# Minibinder variants against a bacterial thioesterase

This site on a bacterial thioesterase posed a problem of mixed chemistry. A binder had to satisfy the backbone hydrogen bonds of an exposed β-strand while accommodating the charged and nonpolar side chains of that strand and a neighbouring helix.

Target sequence: MSLLKINLTDPVQLSSYRVLYGDTDAGGVVYNANYLRFFELGRSDFMREHVCSYRQIEERGFILPVVESYLRFKAPARYDDLITIKTSMQQISAFSWRFNHHILKSEGNKLLVKGFTIHASVNMTGKLAKLPSDIIELLNLASFPPLCD

Starting minibinder: GIVEFDLEARFPDGRVVPGHLRYDLNRPPQEFELRFLVADENGVSFDEYFAAADDIFRRGAALYDAAKAAQ

Structure prediction before any mutation:
Amino acid sequence: MSLLKINLTDPVQLSSYRVLYGDTDAGGVVYNANYLRFFELGRSDFMREHVCSYRQIEERGFILPVVESYLRFKAPARYDDLITIKTSMQQISAFSWRFNHHILKSEGNKLLVKGFTIHASVNMTGKLAKLPSDIIELLNLASFPPLCD
Amino acid sequence: GIVEFDLEARFPDGRVVPGHLRYDLNRPPQEFELRFLVADENGVSFDEYFAAADDIFRRGAALYDAAKAAQ
């Protein structure tokens, strides 16, 4: 119950995307799996803006694979919809972070999908590893409101 | 009512990851939930990840149709 609350906390990254024919079935409805790519877009923008790019993390010898996904679908997106992807992040453990997403049709702010992904930090051989301390510090600054708030 | 399905996503390397779908037959079929665990420590490529998710979505749609017809 409460583990599946998908609340956004500051900072919230906004990303915009215009749905293409390639995202949709013959009837113009977005294939459900493509929402994971929309989550990826929002997550990548969040990291680039508030922490550092995934490319920079990979150049340091680390990757952040997805270890869990959750999607709650409310309404479909269709070809040529402009969607807004809202993304926030919270630390789960010393090795893991959760990205929360709301995807809205930009016109009218109609909620389409909520979800999250959880990521673990691993080295290039796939073993759990802590990210460098400078990156961890930036993740911490981007992750939480103060506990007393 | 509520129907729930437990499925397993299969990756090309033979790994099997559990997925859980939840539908409400009294709501439009576009309103549903999916949760699945991908891998704890080994990670997967984005292509494998999306292929596994798509497989679960496709199989889930067939299970929904069968449940609706049996209602």

The starting design, which served as the first lead, paired its third strand with target V67 to F73 and rested its helix against target residues from N32 to E40. All structures and all gains, losses and ties were computed, not measured.

Design 1. Grafting F57→E onto the starting design loosened its predicted grip on the target. In the binder helix, F57 had packed against target N32, A33 and F73. The mutant could not be placed reliably, but burying a carboxylate in that spot would probably have been costly.

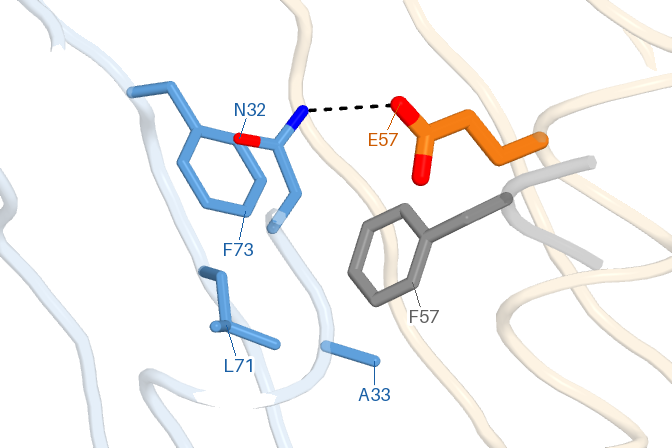
F57→E is shown with the old side chain in gray, the new one in orange and target N32, A33, L71 and F73 in blue. Each close-up shows one of several predicted models, with close polar atoms joined by dashes; the discussion ignores those that don't recur across predictions.

Design 2. Variant Y49→F + A53→Q, both in the helix, was predicted to preserve affinity and was not kept. Binder F49 still lay against target L36, V66 and S69 but lacked the hydroxyl that had bonded to S69, while Q53 reached target L36 better than alanine had. Hydrogen bonds also formed from binder N42 and V44 to the backbone of target G126 and V66, respectively. Gains and losses may have cancelled.

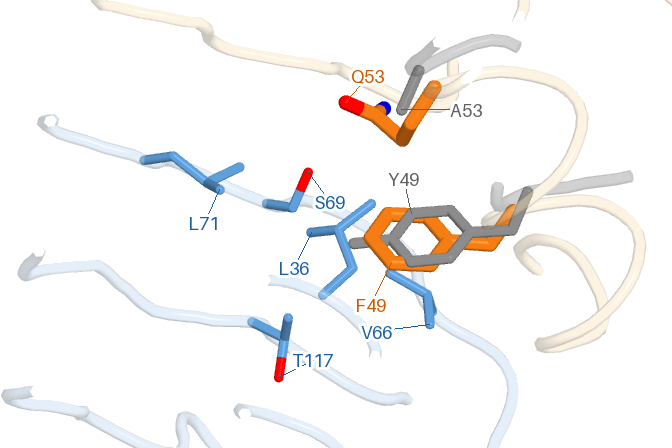
Y49→F + A53→Q is shown beside target L36, V66, S69, L71 and T117.

Design 3. Carrying E33→L, the binder was expected to attach less firmly. On the pairing strand, E33 had hydrogen-bonded to target Y70 and lain against both Y70 and R72. The mutant's placement was uncertain, though leucine could not have made that bond and probably suited the nearby arginine less well.

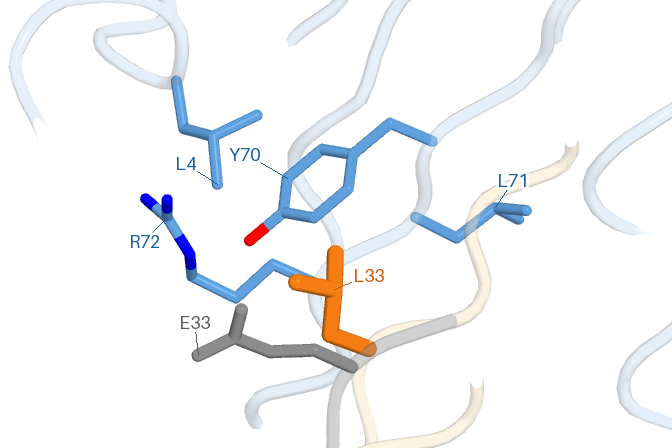
E33→L is overlaid on the earlier design's pose, near target L4, Y70, L71 and R72.

Design 4. The R35→K mutant looked like a wash in the predictions. Lysine kept this strand position's contact with target Y70 but lost the salt bridge to target E68, suggesting that the bridge contributed little from here.

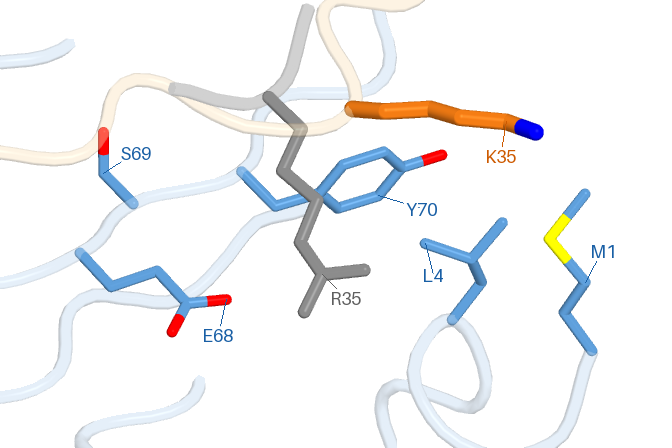
R35→K is shown with target E68, S69 and Y70.

Design 5. F57→N made predicted binding far weaker. The ring that had covered target N32, A33 and F73 was gone, and no dependable bound structure emerged. Since asparagine is neutral, the trouble at this position seemed to go beyond charge to the loss of nonpolar bulk.

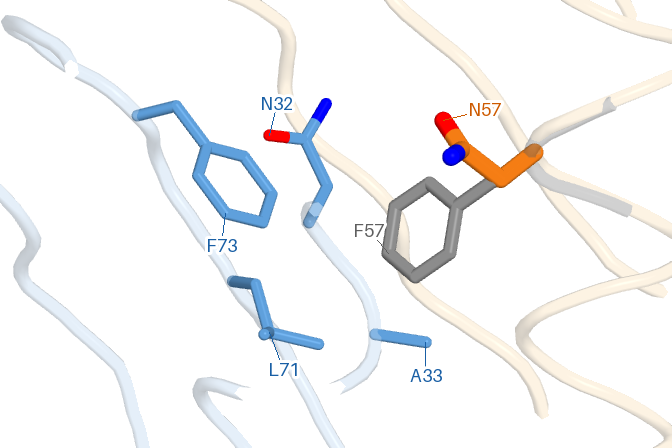
F57→N is shown among target N32, A33, L71 and F73.

Design 6. Grafting F46→W onto the current lead left its computed grip about the same. This helix residue traded contact with target E40 for contact with target V66, so the larger ring apparently found room without adding anything overall.

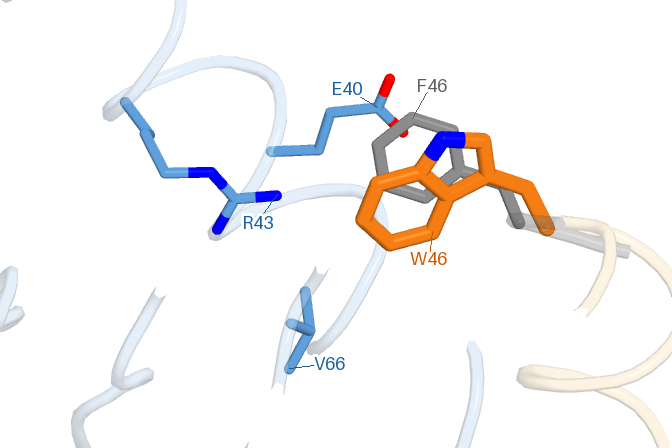
F46→W is shown near target E40, R43 and V66.

Design 7. Variant R35→H + L37→R was predicted to enhance affinity greatly and became the current lead. On the binder strand, H35 replaced the salt bridge to target E68 with a hydrogen bond and stayed against target Y70. Binder R37 added a salt bridge to E68, where leucine had offered only packing. Binder E33 also gained a bridge to target R72, and the N42 and V44 hydrogen bonds of design 2 reappeared. Giving E68 two polar partners plausibly helped, but neither mutation was tested alone.

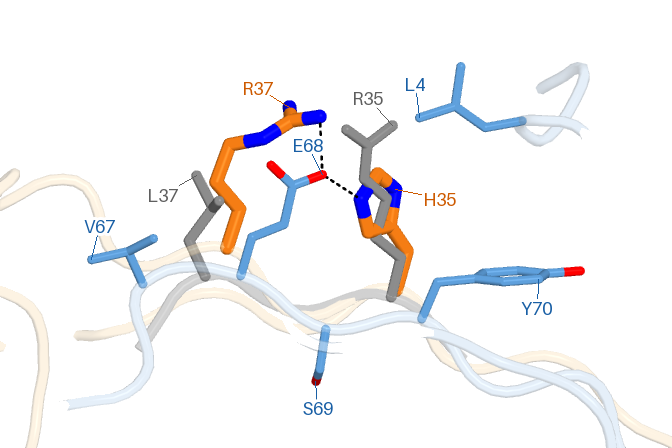
R35→H + L37→R is shown opposite target V67, E68, S69 and Y70.

Design 8. Carrying A61→L, the binder was expected to attach about as firmly as before, and the mutation was dropped. Neither side chain made lasting contact with the target from this helix position. Elsewhere, binder Q30 reached target V29 while binder E31 left target K74.

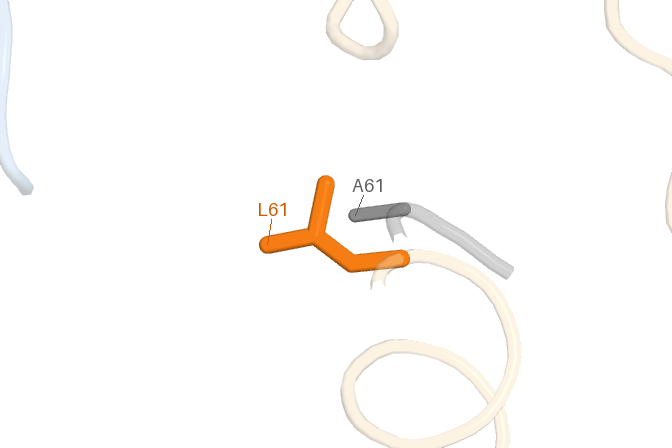
A61→L is shown with no target residue near enough to draw.

Design 9. The F57→S mutant looked like a step backward in predicted binding. Serine only grazed target N32, whereas phenylalanine had packed against N32, A33 and F73. A new contact between binder F50 and target N34 apparently could not make up for the missing ring.

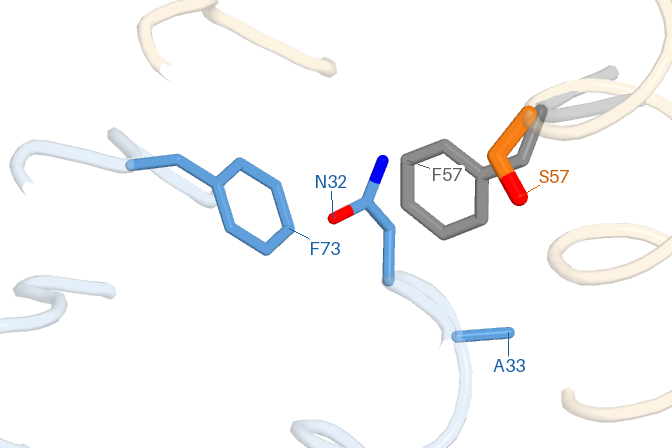
F57→S is shown beside target N32, A33 and F73.

Design 10. V44→Y made modelled binding weaker. In the binder loop, valine had shared a backbone hydrogen bond with target V66. Tyrosine merely brushed target P65, and the bond from binder N42 to target G126 also disappeared. Either residue could supply the same backbone groups, so the bulkier side chain may have shifted the loop.

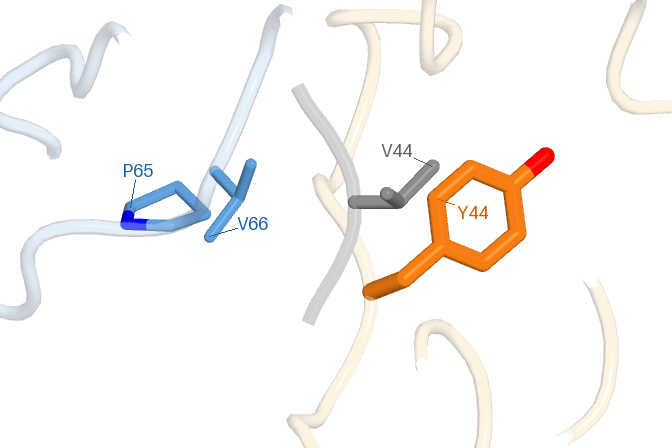
V44→Y is shown next to target P65 and V66.

Design 11. Grafting E4→I + F46→T onto the current lead loosened its predicted grip. Position 4, on the binder's first strand, had no stable target contact before or after. Binder F46 had rested on target L36, R37 and E40 in this lead, but threonine scarcely reached E40 and R43, and binder F50 exchanged target A33 for E40. Lost aromatic packing was the likelier cause, although E4→I could not be excluded.

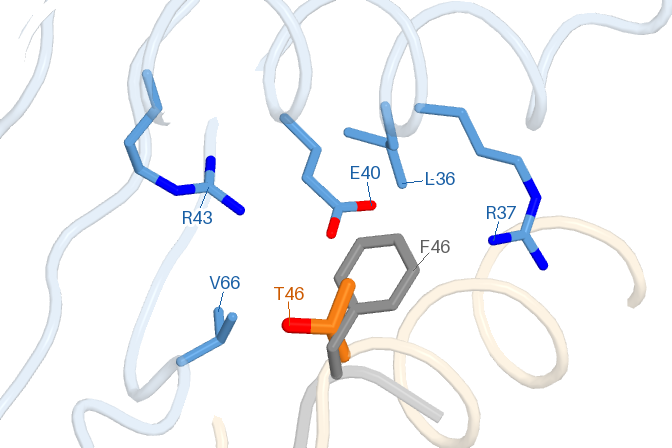
F46→T is shown with target L36, R37, E40, R43 and V66.

Design 12. Variant Q30→I + V44→M, both in loops, was computed to lower affinity. Binder I30 settled against target A75 and P76, where glutamine had made only glancing contacts. Binder M44 lost the backbone bond to target V66 and just skimmed P65. The resemblance to design 10 pointed to position 44, without isolating it.

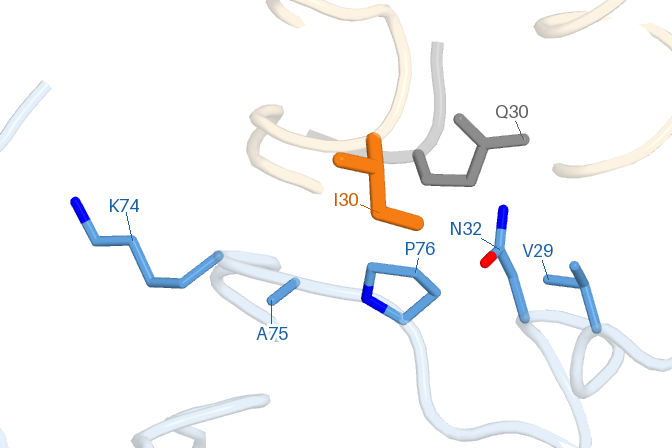
Q30→I is shown near target V29, N32, K74, A75 and P76.

Design 13. Carrying R37→H + E41→Y, the binder was expected to attach less firmly. Binder H37 lost the salt bridge to target E68 and hardly reached that residue. In the loop, Y41 spread over target P65, V67, A120 and V122, whereas glutamate had touched L128, and the binder's N42 and V44 hydrogen bonds were lost. The missing polar interactions may have outweighed the new packing.

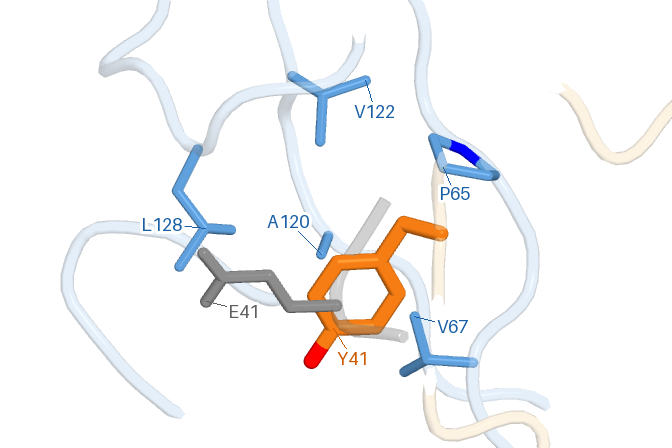
E41→Y is shown with the old binder overlaid on the new pose, near target P65, V67, A120, V122 and L128.

Design 14. The D40→L mutant looked like an improvement in predicted binding and became the current lead. Aspartate had made no persistent contact from this loop position, while leucine lay on target V67, A120 and V122. Covering that nonpolar patch apparently more than repaid the loss of the binder's N42 and V44 hydrogen bonds and of its E33 bridge to target R72.

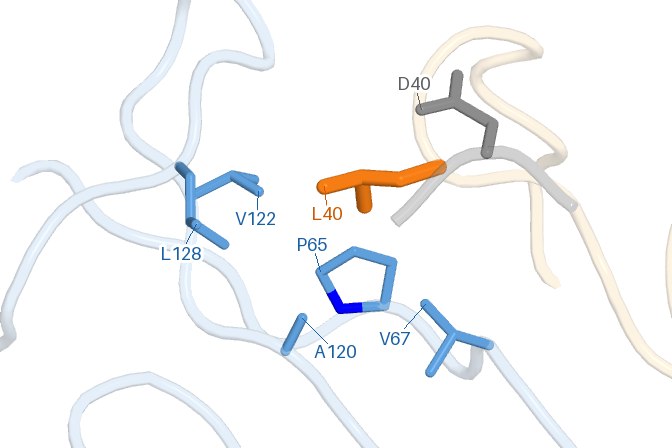
D40→L is shown with target P65, V67, A120, V122 and L128.

Design 15. F50→V made predicted binding stronger and was carried forward. In the helix, valine kept contact with target A33 and R37 and exchanged N34 for L36. Binder F46 gained contact with target L36, binder D47 formed a salt bridge with target R37, and binder Y49 bonded to the backbone of target S69. The smaller side chain may have let the helix seat better.

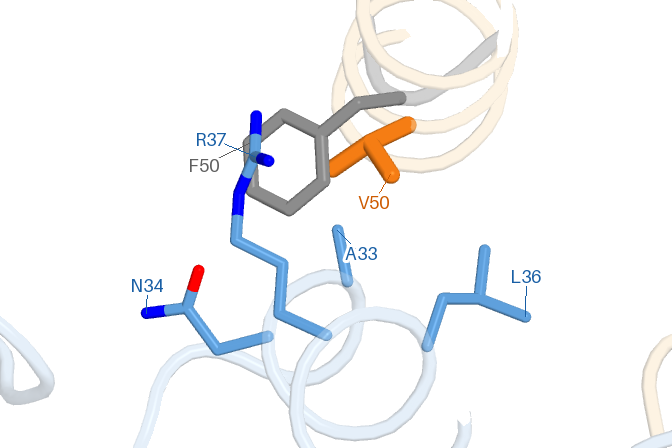
F50→V is shown beside target A33, N34, L36 and R37.

Design 16. Grafting F36→M + F57→L onto the current lead improved its modelled grip, and both mutations were kept. On the strand, M36 retained the backbone bond to target S69, and in the helix L57 covered target N32, A33 and F73 as phenylalanine had. Binder R58 gained contact with target Y31, but binder F32 left target N32 and binder R27 approached the like-charged target K74. These contacts did not clearly explain the gain, and neither mutation could be credited separately.

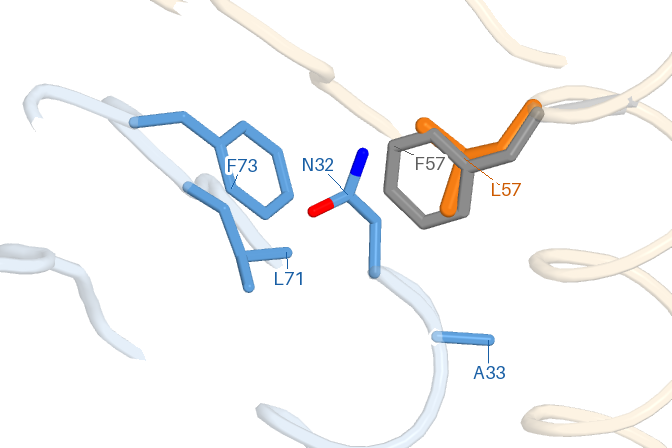
F57→L is shown among target N32, A33, L71 and F73.

Design 16 was the best overall, with far better predicted binding than the start. It carried R35→H + F36→M + L37→R + D40→L + F50→V + F57→L.

Final sequence: GIVEFDLEARFPDGRVVPGHLRYDLNRPPQEFELHMRVALENGVSFDEYVAAADDILRRGAALYDAAKAAQ

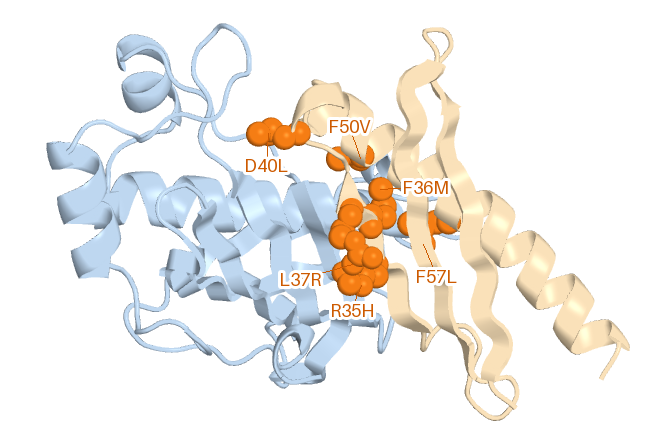
The whole final complex is shown with the target in pale blue, the binder in pale orange and the side chains that differ from the start as orange spheres.

The predictions favored a binder whose residues 32, 34, 36 and 38 paired through their backbone with the target strand. Along that strand they favored polar partners: binder E33 for target Y70, and binder H35 together with R37 for target E68. Around it they favored fitted nonpolar side chains, with leucine at binder position 40 over target V67, A120 and V122, an aromatic ring at 46, compact valine at 50, and phenylalanine or leucine at 57 against target F73. Binder Y49 added packing, with a hydroxyl that seemed dispensable in the one paired test. They disfavored small polar or charged residues at 57, leucine at 33 and bulky replacements for V44. Less certainly, because each came with a second mutation, they also disfavored threonine at 46 and histidine in place of the binder's R37.